The target is a bacterial VOC domain-containing protein: MIHHVQIACPEGAEDRMRAFYTGVLGWHELPKPPLLAARGGCWFAVPGGGELHVGVESDFRAARKAHPAFVVDIDAVGSALIQAGSPVRWADPAEIPGRGRFHTDDPVGNRLEFLEAER

Starting antibody Fv, numbered sequentially along each chain: VH: QVQLVQSGAEVKKPGASVKVSCKASGYTSTRLIMNWMRQAPGQGLEWMGWITSIDNRATYADKFQGRVTFTLDTSISTAYMELSRLRSDDTAVYYCARLRLFSRRADDDYWGQGTLVTVSS VL: DVVMTQSPLSLPVTLGQPASISCRSSQSLELAPGINSLHWYLQKPGQSPQLLIYLASNRASGVPDRFSGSGSGTDFTLKISRVEAEDVGVYYCMQVQQLPFTFGQGTKLEIK

Computed backbone of the complex, before any changes:
């Protein structure tokens, strides 16, 4: 089982990341230990288990292909993204049969994938 | 199994407000999404909007903007729809529903039993 | 708003015969190849609507295989291969591609 996935953001983007992961996706922000809090960034609980850690990276560039994927209620996540005006890029169902899935981008361009549990 | 149970029928005068409740049981998602529809007598279905568990964030169809308020009390798994400044053409059955949107899992739609709101002078 | 137009609005059918209901949207409902954001509902007399077909062609749980959905883009069809007495009611198509979600006008199916 994966404990957490770390992604990055530019310095000063933490409030934009909170607006998305908590404000749009509804993920609960986790407290950081005091020594780690000094580095900036923010941590979130992923519904269903595990954590997403956002770290500050001074020369941040979003990866072009690498991204985390989360098993979710895609109706809940998809509707939250639509309501917020975020992109929902549906994947061809022939690629992974039996799983609805789509990609989006967070506010700083990190690619995210969301898919439903196998039927 | 998910069940949606709505409050009972209401009779109101023009200009009043009505608040319909919708209690969910058996719902296991950490994110509650509740849709509201209505159906005037002998007429079709009309989507009024939805509310999600994030800070009671609601989206309303333009026709109802300014007159309807959706709220959600996650502690008792209950959604509310309040429609104000009622008119005779607001007479309808009001439904709450969790709709299947994109999912291919076996979870189907769940609809409340409907609440008749009658607006008459 | 996406306008959904059903045809016919009234559909008298002899028991055991096939029935077909058309739904046309004012813009494409295709989310991705093979995924169309169109659902079909049946509202039996005195009941809440029930889901029959989701994403244009997938039967909801417990729906008999005499019901089938087809179509893509802007044109969709619900078919009942052999109408039974319990199929009486009003059929609605609904798009879930964009807000506000919208329904067709309904097709009332009756036994002759």
């Amino acid at each position: 089982m994966i404990h957490h996935v770390q992604i990055a953001c530019p310095e000063g983007a933490e409030d934009r990341m909170r607006a998305f992961y908590t404000g749009v996706l509804g993920w609960h922000e986790l407290p950081k230990p005091p020594l780690l809090a000094a580095r900036g960034g923010c941590w979130f609980a992923v519904p269903g288990g595990g954590e997403l850690h956002v770290g500050v990276e001074s020369d941040f560039r979003a990866a072009r292909k690498a991204h985390p994927a989360f098993v979710v209620d895609i109706d809940a996540v998809g509707s939250a993204l639509i309501q917020a005006g975020s992109p929902v890029r549906w994947a061809d169902p022939a690629e992974i049969p039996g799983r609805g899935r789509f990609h989006t981008d967070d506010p700083v361009g990190n690619r995210l994938e969301f898919l439903e549990a196998e039927r | 199994q998910v069940q949606l149970v709505q409050s009972g029928a209401e009779v109101k005068k023009p200009g009043a407000s009505v608040k319909v409740s919708c209690k969910a049981s058996g719902y296991t998602s950490t994110r509650l999404i509740m849709n509201w529809m209505r159906q005037a007598p002998g007429q079709g279905l009309e989507w009024m909007g939805w509310i999600t568990s994030i800070d009671n964030r609601a989206t309303y169809a333009d026709k109802f903007q300014g007159r309807v308020t959706f709220t959600l009390d996650t502690s008792i798994s209950t959604a509310y729809m309040e429609l104000s400044r009622l008119r005779s053409d607001d007479t309808a059955v009001y439904y709450c529903a969790r709709l299947r949107l994109f999912s291919r899992r076996a979870d189907d739609d769940y609809w409340g039993q409907g609440t008749l709101v009658t607006v008459s002078s | 708003d996406v306008v959904m137009t059903q045809s016919p609005l009234s559909l008298p059918v002899t028991l055991g015969q096939p029935a077909s209901i058309s739904c046309r949207s004012s813009q494409s409902l295709e989310l991705a190849p093979g995924i169309n954001s169109l659902h079909w509902y049946l509202q039996k007399p005195g009941q809440s609507p029930q889901l029959l077909i989701y994403l244009a062609s997938n039967r909801a749980s417990g729906v008999p295989d005499r019901f089938s959905g087809s179509g893509s883009g802007t044109d969709f069809t619900l078919k009942i291969s052999r109408v039974e007495a319990e199929d009486v009611g009003v059929y609605y198509c609904m798009q879930v591609q964009q807000l506000p979600f919208t329904f067709g006008q309904g097709t009332k199916l009756e036994i002759k």

All structures and binding effects here were computed, not measured.

So, the light-chain L31W mutant versus the starting sequence: the mutant was predicted to bind more weakly. The original leucine, in CDR-L1, lay against target W90. The tryptophan mutant could not be placed reliably on the target, so crowding by the larger ring was only a possible explanation. Leucine stayed.

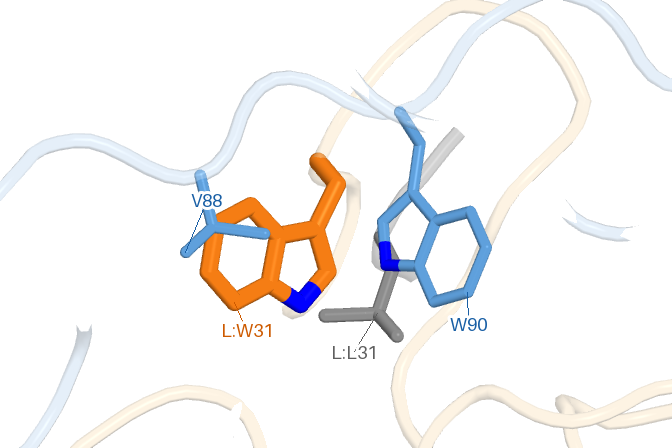
Light-chain L31W near target V88 and W90, with the old side chain gray, the new one orange and target residues blue. Here and below, any dashes link polar atoms that lie close in one sampled model; the text goes by what most predictions agree on, which may be fewer bonds.

Predicted binding under heavy-chain L99Y was impaired. This CDR-H3 leucine only grazed target D75, and the mutant gave no dependable structure. With so little direct contact to lose, the bulkier tyrosine may have disturbed the loop itself. It was dropped.

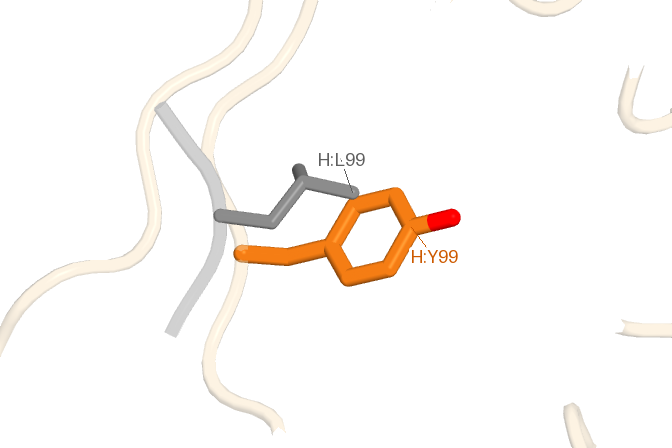
Heavy-chain L99Y, with no target residue close enough to draw.

When heavy-chain L101G and light-chain I35Y were applied together, computed binding went down. Heavy-chain L101 had rested against target D75 and hydrogen-bonded to it through the backbone, while light-chain I35 touched target P93. The mutant's placement was uncertain. Glycine could have loosened CDR-H3, or tyrosine could have crowded CDR-L1; neither was tested alone or kept.

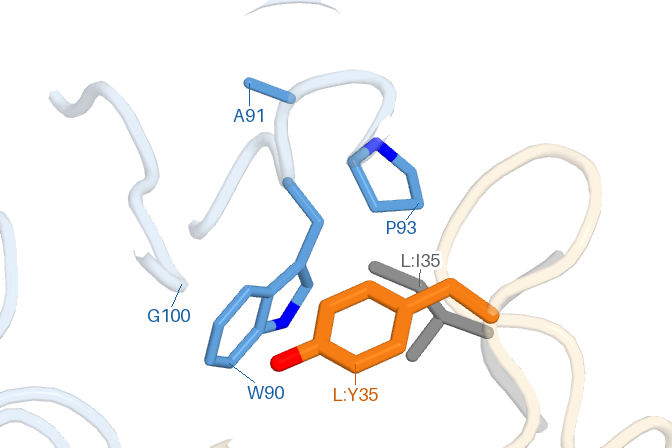
Light-chain I35Y with target W90, A91, P93 and G100.

Light-chain L31F, placed in the parent sequence, seemed unfavorable to modelled binding. No trustworthy model showed what became of the contact with target W90. Together with the tryptophan result, this suggested limited room for an aromatic ring, and leucine again stayed.

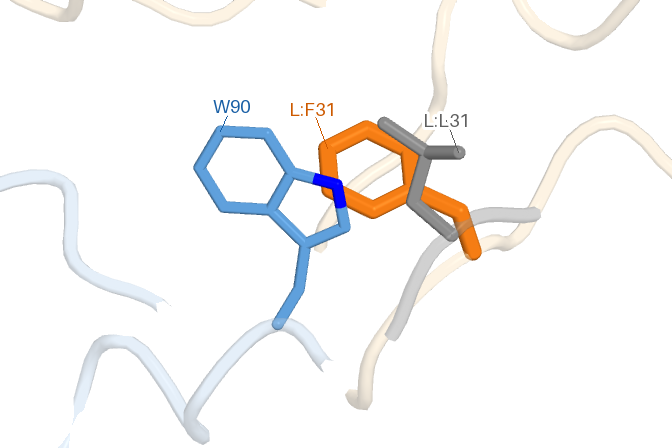
Light-chain L31F beside target W90.

With heavy-chain T52N, predicted affinity rose. The CDR-H2 threonine had scarcely reached target Q83, whereas asparagine hydrogen-bonded to it. An asparagine amide extends farther than a threonine hydroxyl, which probably helped it find a polar partner. This mutant became the parent sequence.

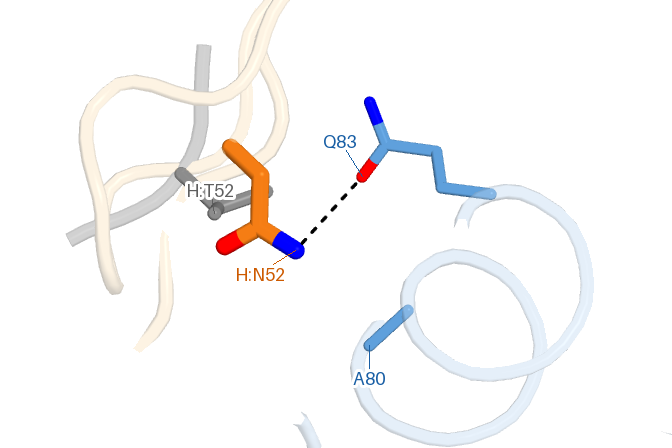
Heavy-chain T52N with target A80 and Q83.

The sequence containing light-chain V96L was predicted to bind more tightly. Neither residue at this CDR-L3 position made a lasting contact with the target, so the contacts did not explain the gain. Better packing within the antibody was one possibility. The mutation was carried forward.

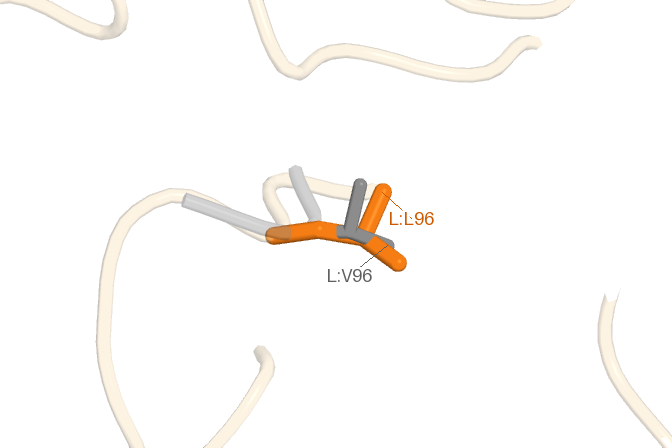
Light-chain V96L, with no target residue within drawing range.

Heavy-chain I33L versus the parent sequence: predicted binding was about the same. The CDR-H1 side chain moved from target A76 to S79. Nearby, heavy-chain N52 traded its hydrogen bond to target Q83 for bonds to S79 and the A76 backbone, and heavy-chain I54 met target V77. The rearrangement apparently balanced out, and the parent sequence kept isoleucine.

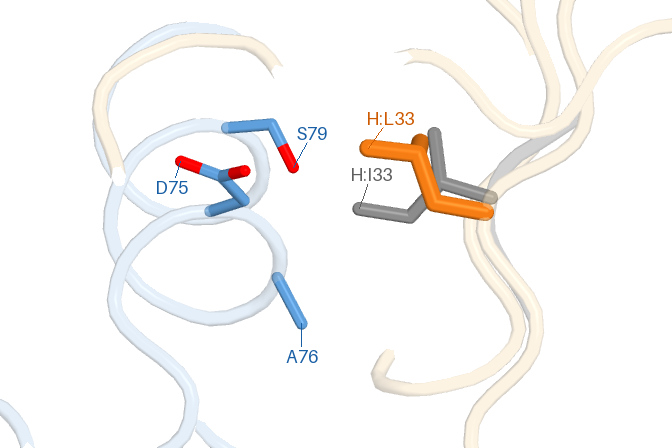
Heavy-chain I33L with target D75, A76 and S79.

Computed binding under light-chain L31A was roughly preserved. Alanine only brushed target W90, suggesting that leucine's contact was dispensable. Heavy-chain N52 again switched from target Q83 to A76 and S79, while heavy-chain F102 and S103 lost their packing against target I82 and I74, respectively. The mutation was not adopted.

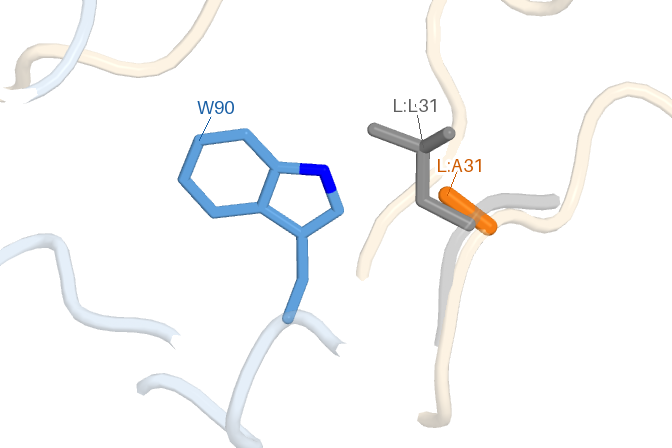
Light-chain L31A beside target W90.

When heavy-chain R104L and light-chain L31P were applied, predicted binding went up. The new CDR-H3 leucine kept the backbone hydrogen bond to target E116 and added packing against the target loop of G98, R99 and G100, which may suit a compact nonpolar group better than another positive charge. Proline maintained contact with target W90.

Elsewhere, heavy-chain W50 reached target I82, and heavy-chain N52 left target Q83 for S79 and the A76 backbone. Heavy-chain S103 came away from target I74, as did light-chain A32 from target W90. Both mutations entered the parent sequence, though their contributions could not be separated.

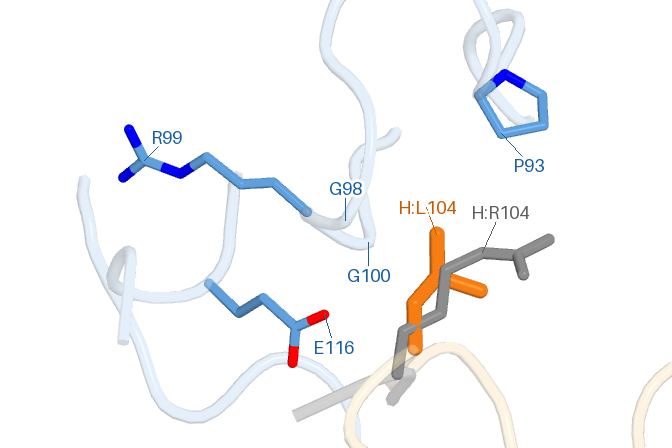
Heavy-chain R104L with target P93, G98, R99, G100 and E116.

Heavy-chain N52D and R57K together appeared unfavorable to computed binding. Aspartate lost the hydrogen bonds to target S79 and the A76 backbone, and merely skimmed A80 and Q83. Unlike asparagine, it has no side-chain donor to offer a backbone carbonyl. Lysine kept arginine's backbone bond to target Q83 but not its packing.

Heavy-chain I54 also slid from target L25, A76 and V77 to G26. New bonds from heavy-chain R31 to the target backbone at V24 and L25 apparently did not compensate. Either mutation could have been responsible, and both were discarded.

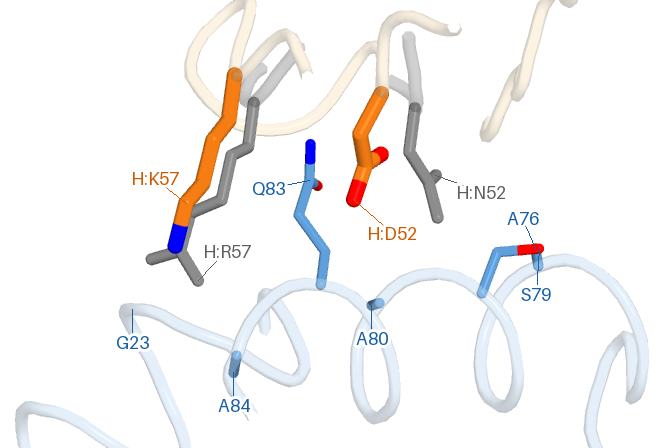
Heavy-chain N52D and R57K with target G23, A76, S79, A80, Q83 and A84.

With heavy-chain D55S and L101I, predicted affinity stayed about where it was. Serine hydrogen-bonded to target Q83, which the CDR-H2 aspartate had hardly touched. Isoleucine retained the backbone bond to target D75 but lost leucine's packing against D75 and S79. Gain and loss may have cancelled, and the parent sequence was unchanged.

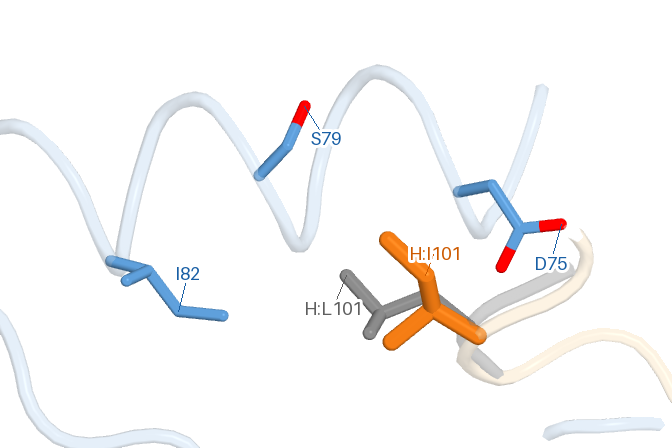
Heavy-chain L101I with target D75, S79 and I82.

The sequence containing heavy-chain S103L was predicted to bind far more loosely. This CDR-H3 serine had hydrogen-bonded to target D75 through its backbone and to target E116 through its hydroxyl. No reliable pose emerged for the mutant, but leucine probably put too much nonpolar bulk between these acids. Serine was retained.

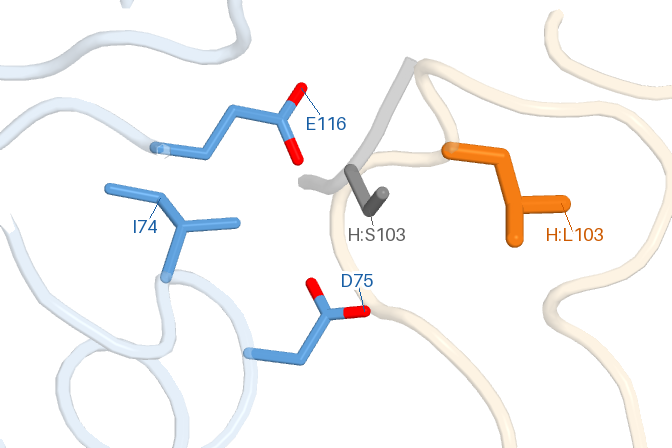
Heavy-chain S103L laid onto the parent sequence's pose, with target I74, D75 and E116.

Heavy-chain A58K versus the parent sequence: the mutant bound more weakly in the predictions. Both residues made only glancing contact with target Q83 from CDR-H2. Heavy-chain R57 gained a hydrogen bond to the target G23 backbone, and heavy-chain R105 moved away from the like-charged target R119. Those changes looked helpful and left the decline unexplained. Alanine stayed.

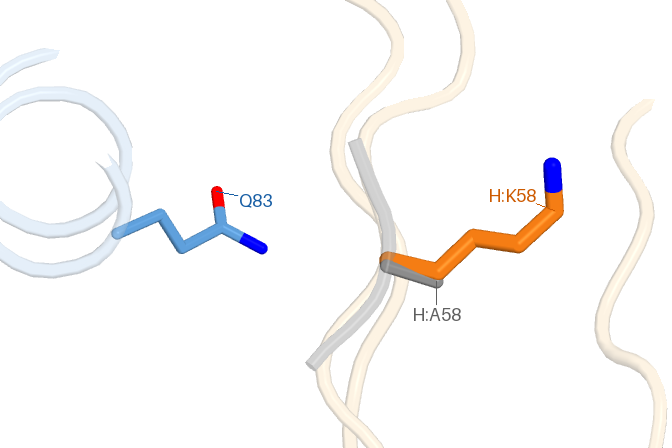
Heavy-chain A58K beside target Q83.

Modelled binding under heavy-chain S103F plus light-chain I35F was severely impaired. The pair removed the hydroxyl that bonded to target E116 and replaced an isoleucine lying against target W90 and P93. The new arrangement was too uncertain to read. Heavy-chain S103L made the serine's loss the likelier cause, although the light-chain mutation could have contributed. Neither was kept.

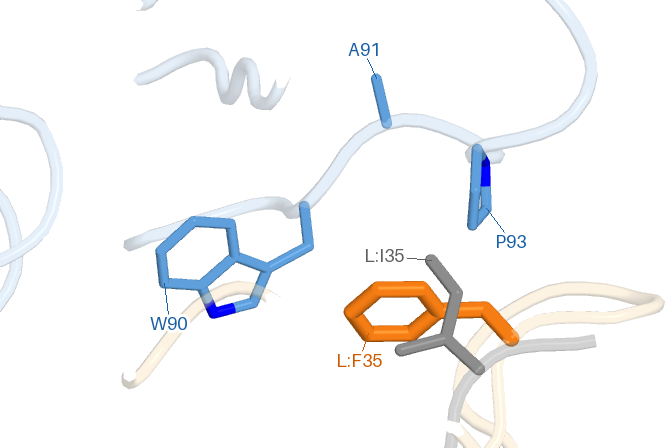
Light-chain I35F with target W90, A91 and P93.

When heavy-chain S103H was applied, predicted binding went down sharply. Histidine kept the backbone bond to target D75 and added a side-chain bond and packing there, but lost the bond to target E116. Light-chain L55 also left target W90, while heavy-chain D108 was no longer near the like-charged target D75. Polarity alone seemed insufficient: the site appeared to need serine's small size, its link to target E116, or both. The mutant was dropped.

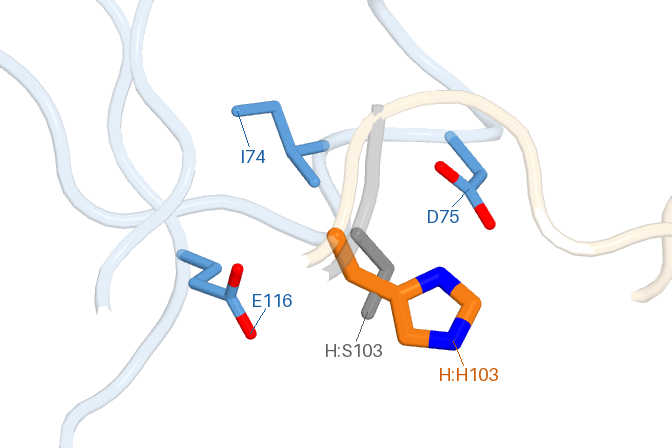
Heavy-chain S103H with target I74, D75 and E116.

Heavy-chain R31N and I33L, placed together in the parent sequence, seemed favorable to computed binding. Arginine had only skirted target P47, D73 and A76, whereas the shorter asparagine hydrogen-bonded to D73 and settled against A76. Leucine contacted target D75 and S79 in place of A76, and heavy-chain W50 lost contact with target I82.

Heavy-chain I33L had been neutral in an earlier background, hinting that the gain came from asparagine or from the pairing, with asparagine covering the spot that isoleucine vacated. Both mutations were kept.

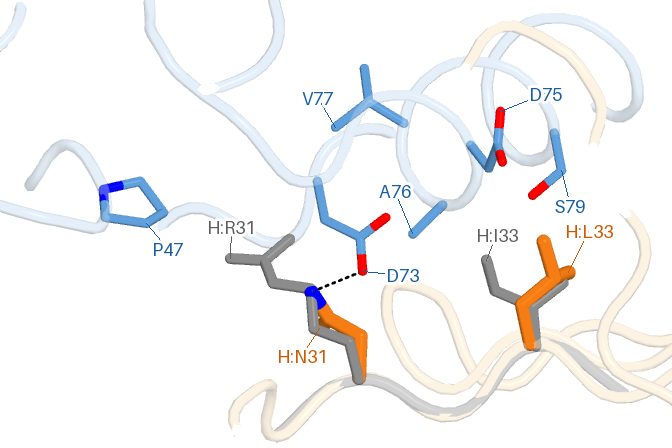
Heavy-chain R31N and I33L with target P47, D73, D75, A76, V77 and S79.

With heavy-chain R98F and F102R, predicted affinity fell steeply. Phenylalanine at heavy-chain 98 gave up the salt bridge to target D73 and found no stable contact. The original heavy-chain F102 had nestled among target I74, G78, I82, V88, W90 and F102; arginine kept only the W90 contact and the backbone bond to target D75.

Heavy-chain S29 and N31 also lost their bonds to target D73, and heavy-chain L33 left target D75, although heavy-chain A58 gained a backbone bond to target Q83 and light-chain A32 regained target W90. Removing a salt bridge and putting charge into a hydrophobic pocket were both plausible causes. Neither mutation was kept.

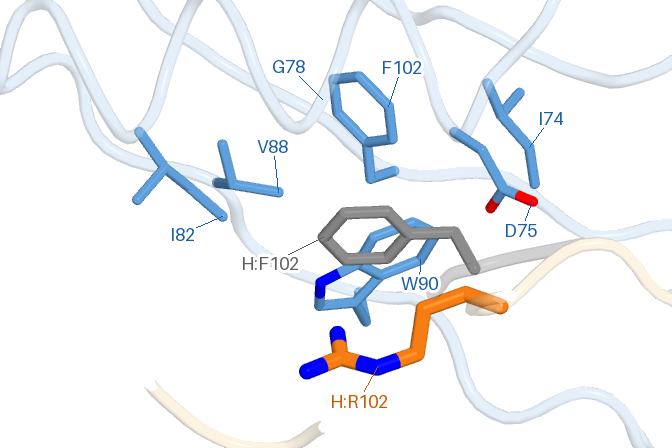
Heavy-chain F102R with target I74, D75, G78, I82, V88, W90 and F102.

The best design carried heavy-chain R31N, I33L, T52N and R104L with light-chain L31P and V96L. It had a confidently modelled interface and was predicted to bind far better than the start.

Its sequence: VH: QVQLVQSGAEVKKPGASVKVSCKASGYTSTNLLMNWMRQAPGQGLEWMGWINSIDNRATYADKFQGRVTFTLDTSISTAYMELSRLRSDDTAVYYCARLRLFSLRADDDYWGQGTLVTVSS VL: DVVMTQSPLSLPVTLGQPASISCRSSQSLEPAPGINSLHWYLQKPGQSPQLLIYLASNRASGVPDRFSGSGSGTDFTLKISRVEAEDVGVYYCMQLQQLPFTFGQGTKLEIK

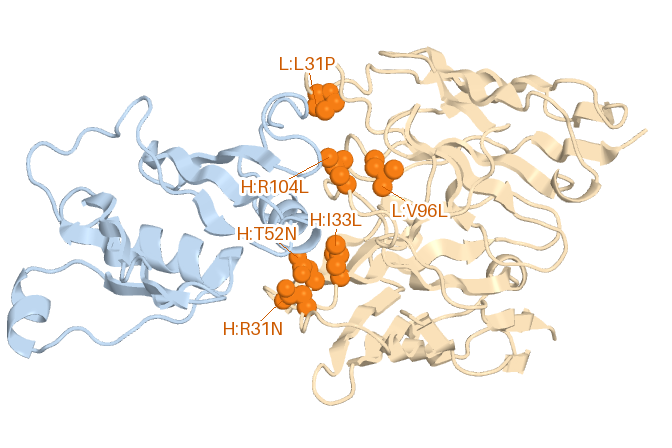
The final complex, with the target pale blue, the binder pale orange and side chains that differ from the start as orange spheres.

Overall, the predictions favored a CDR-H3 that matched both the target's acids and its hydrophobic pocket. On the heavy chain, that meant R98 pairing with target D73, aromatic F102 lying among target I74, I82 and W90, and small, polar S103 linking target D75 and E116. The serine had the most direct support. Nonpolar heavy-chain L104 covered the target loop from G98 to G100, though it was only tested in a pair.

Around that core, the predictions favored neutral amides at heavy-chain 52, facing target A76 and S79, and probably at heavy-chain 31, facing target D73. They also preferred a modest nonaromatic residue at light-chain 31, beside target W90, and leucine over valine at light-chain 96. They argued most clearly against larger residues at heavy-chain 103, and also against aromatics at light-chain 31, tyrosine at heavy-chain 99, lysine at heavy-chain 58, and exchanging the charged and aromatic roles of heavy-chain 98 and 102.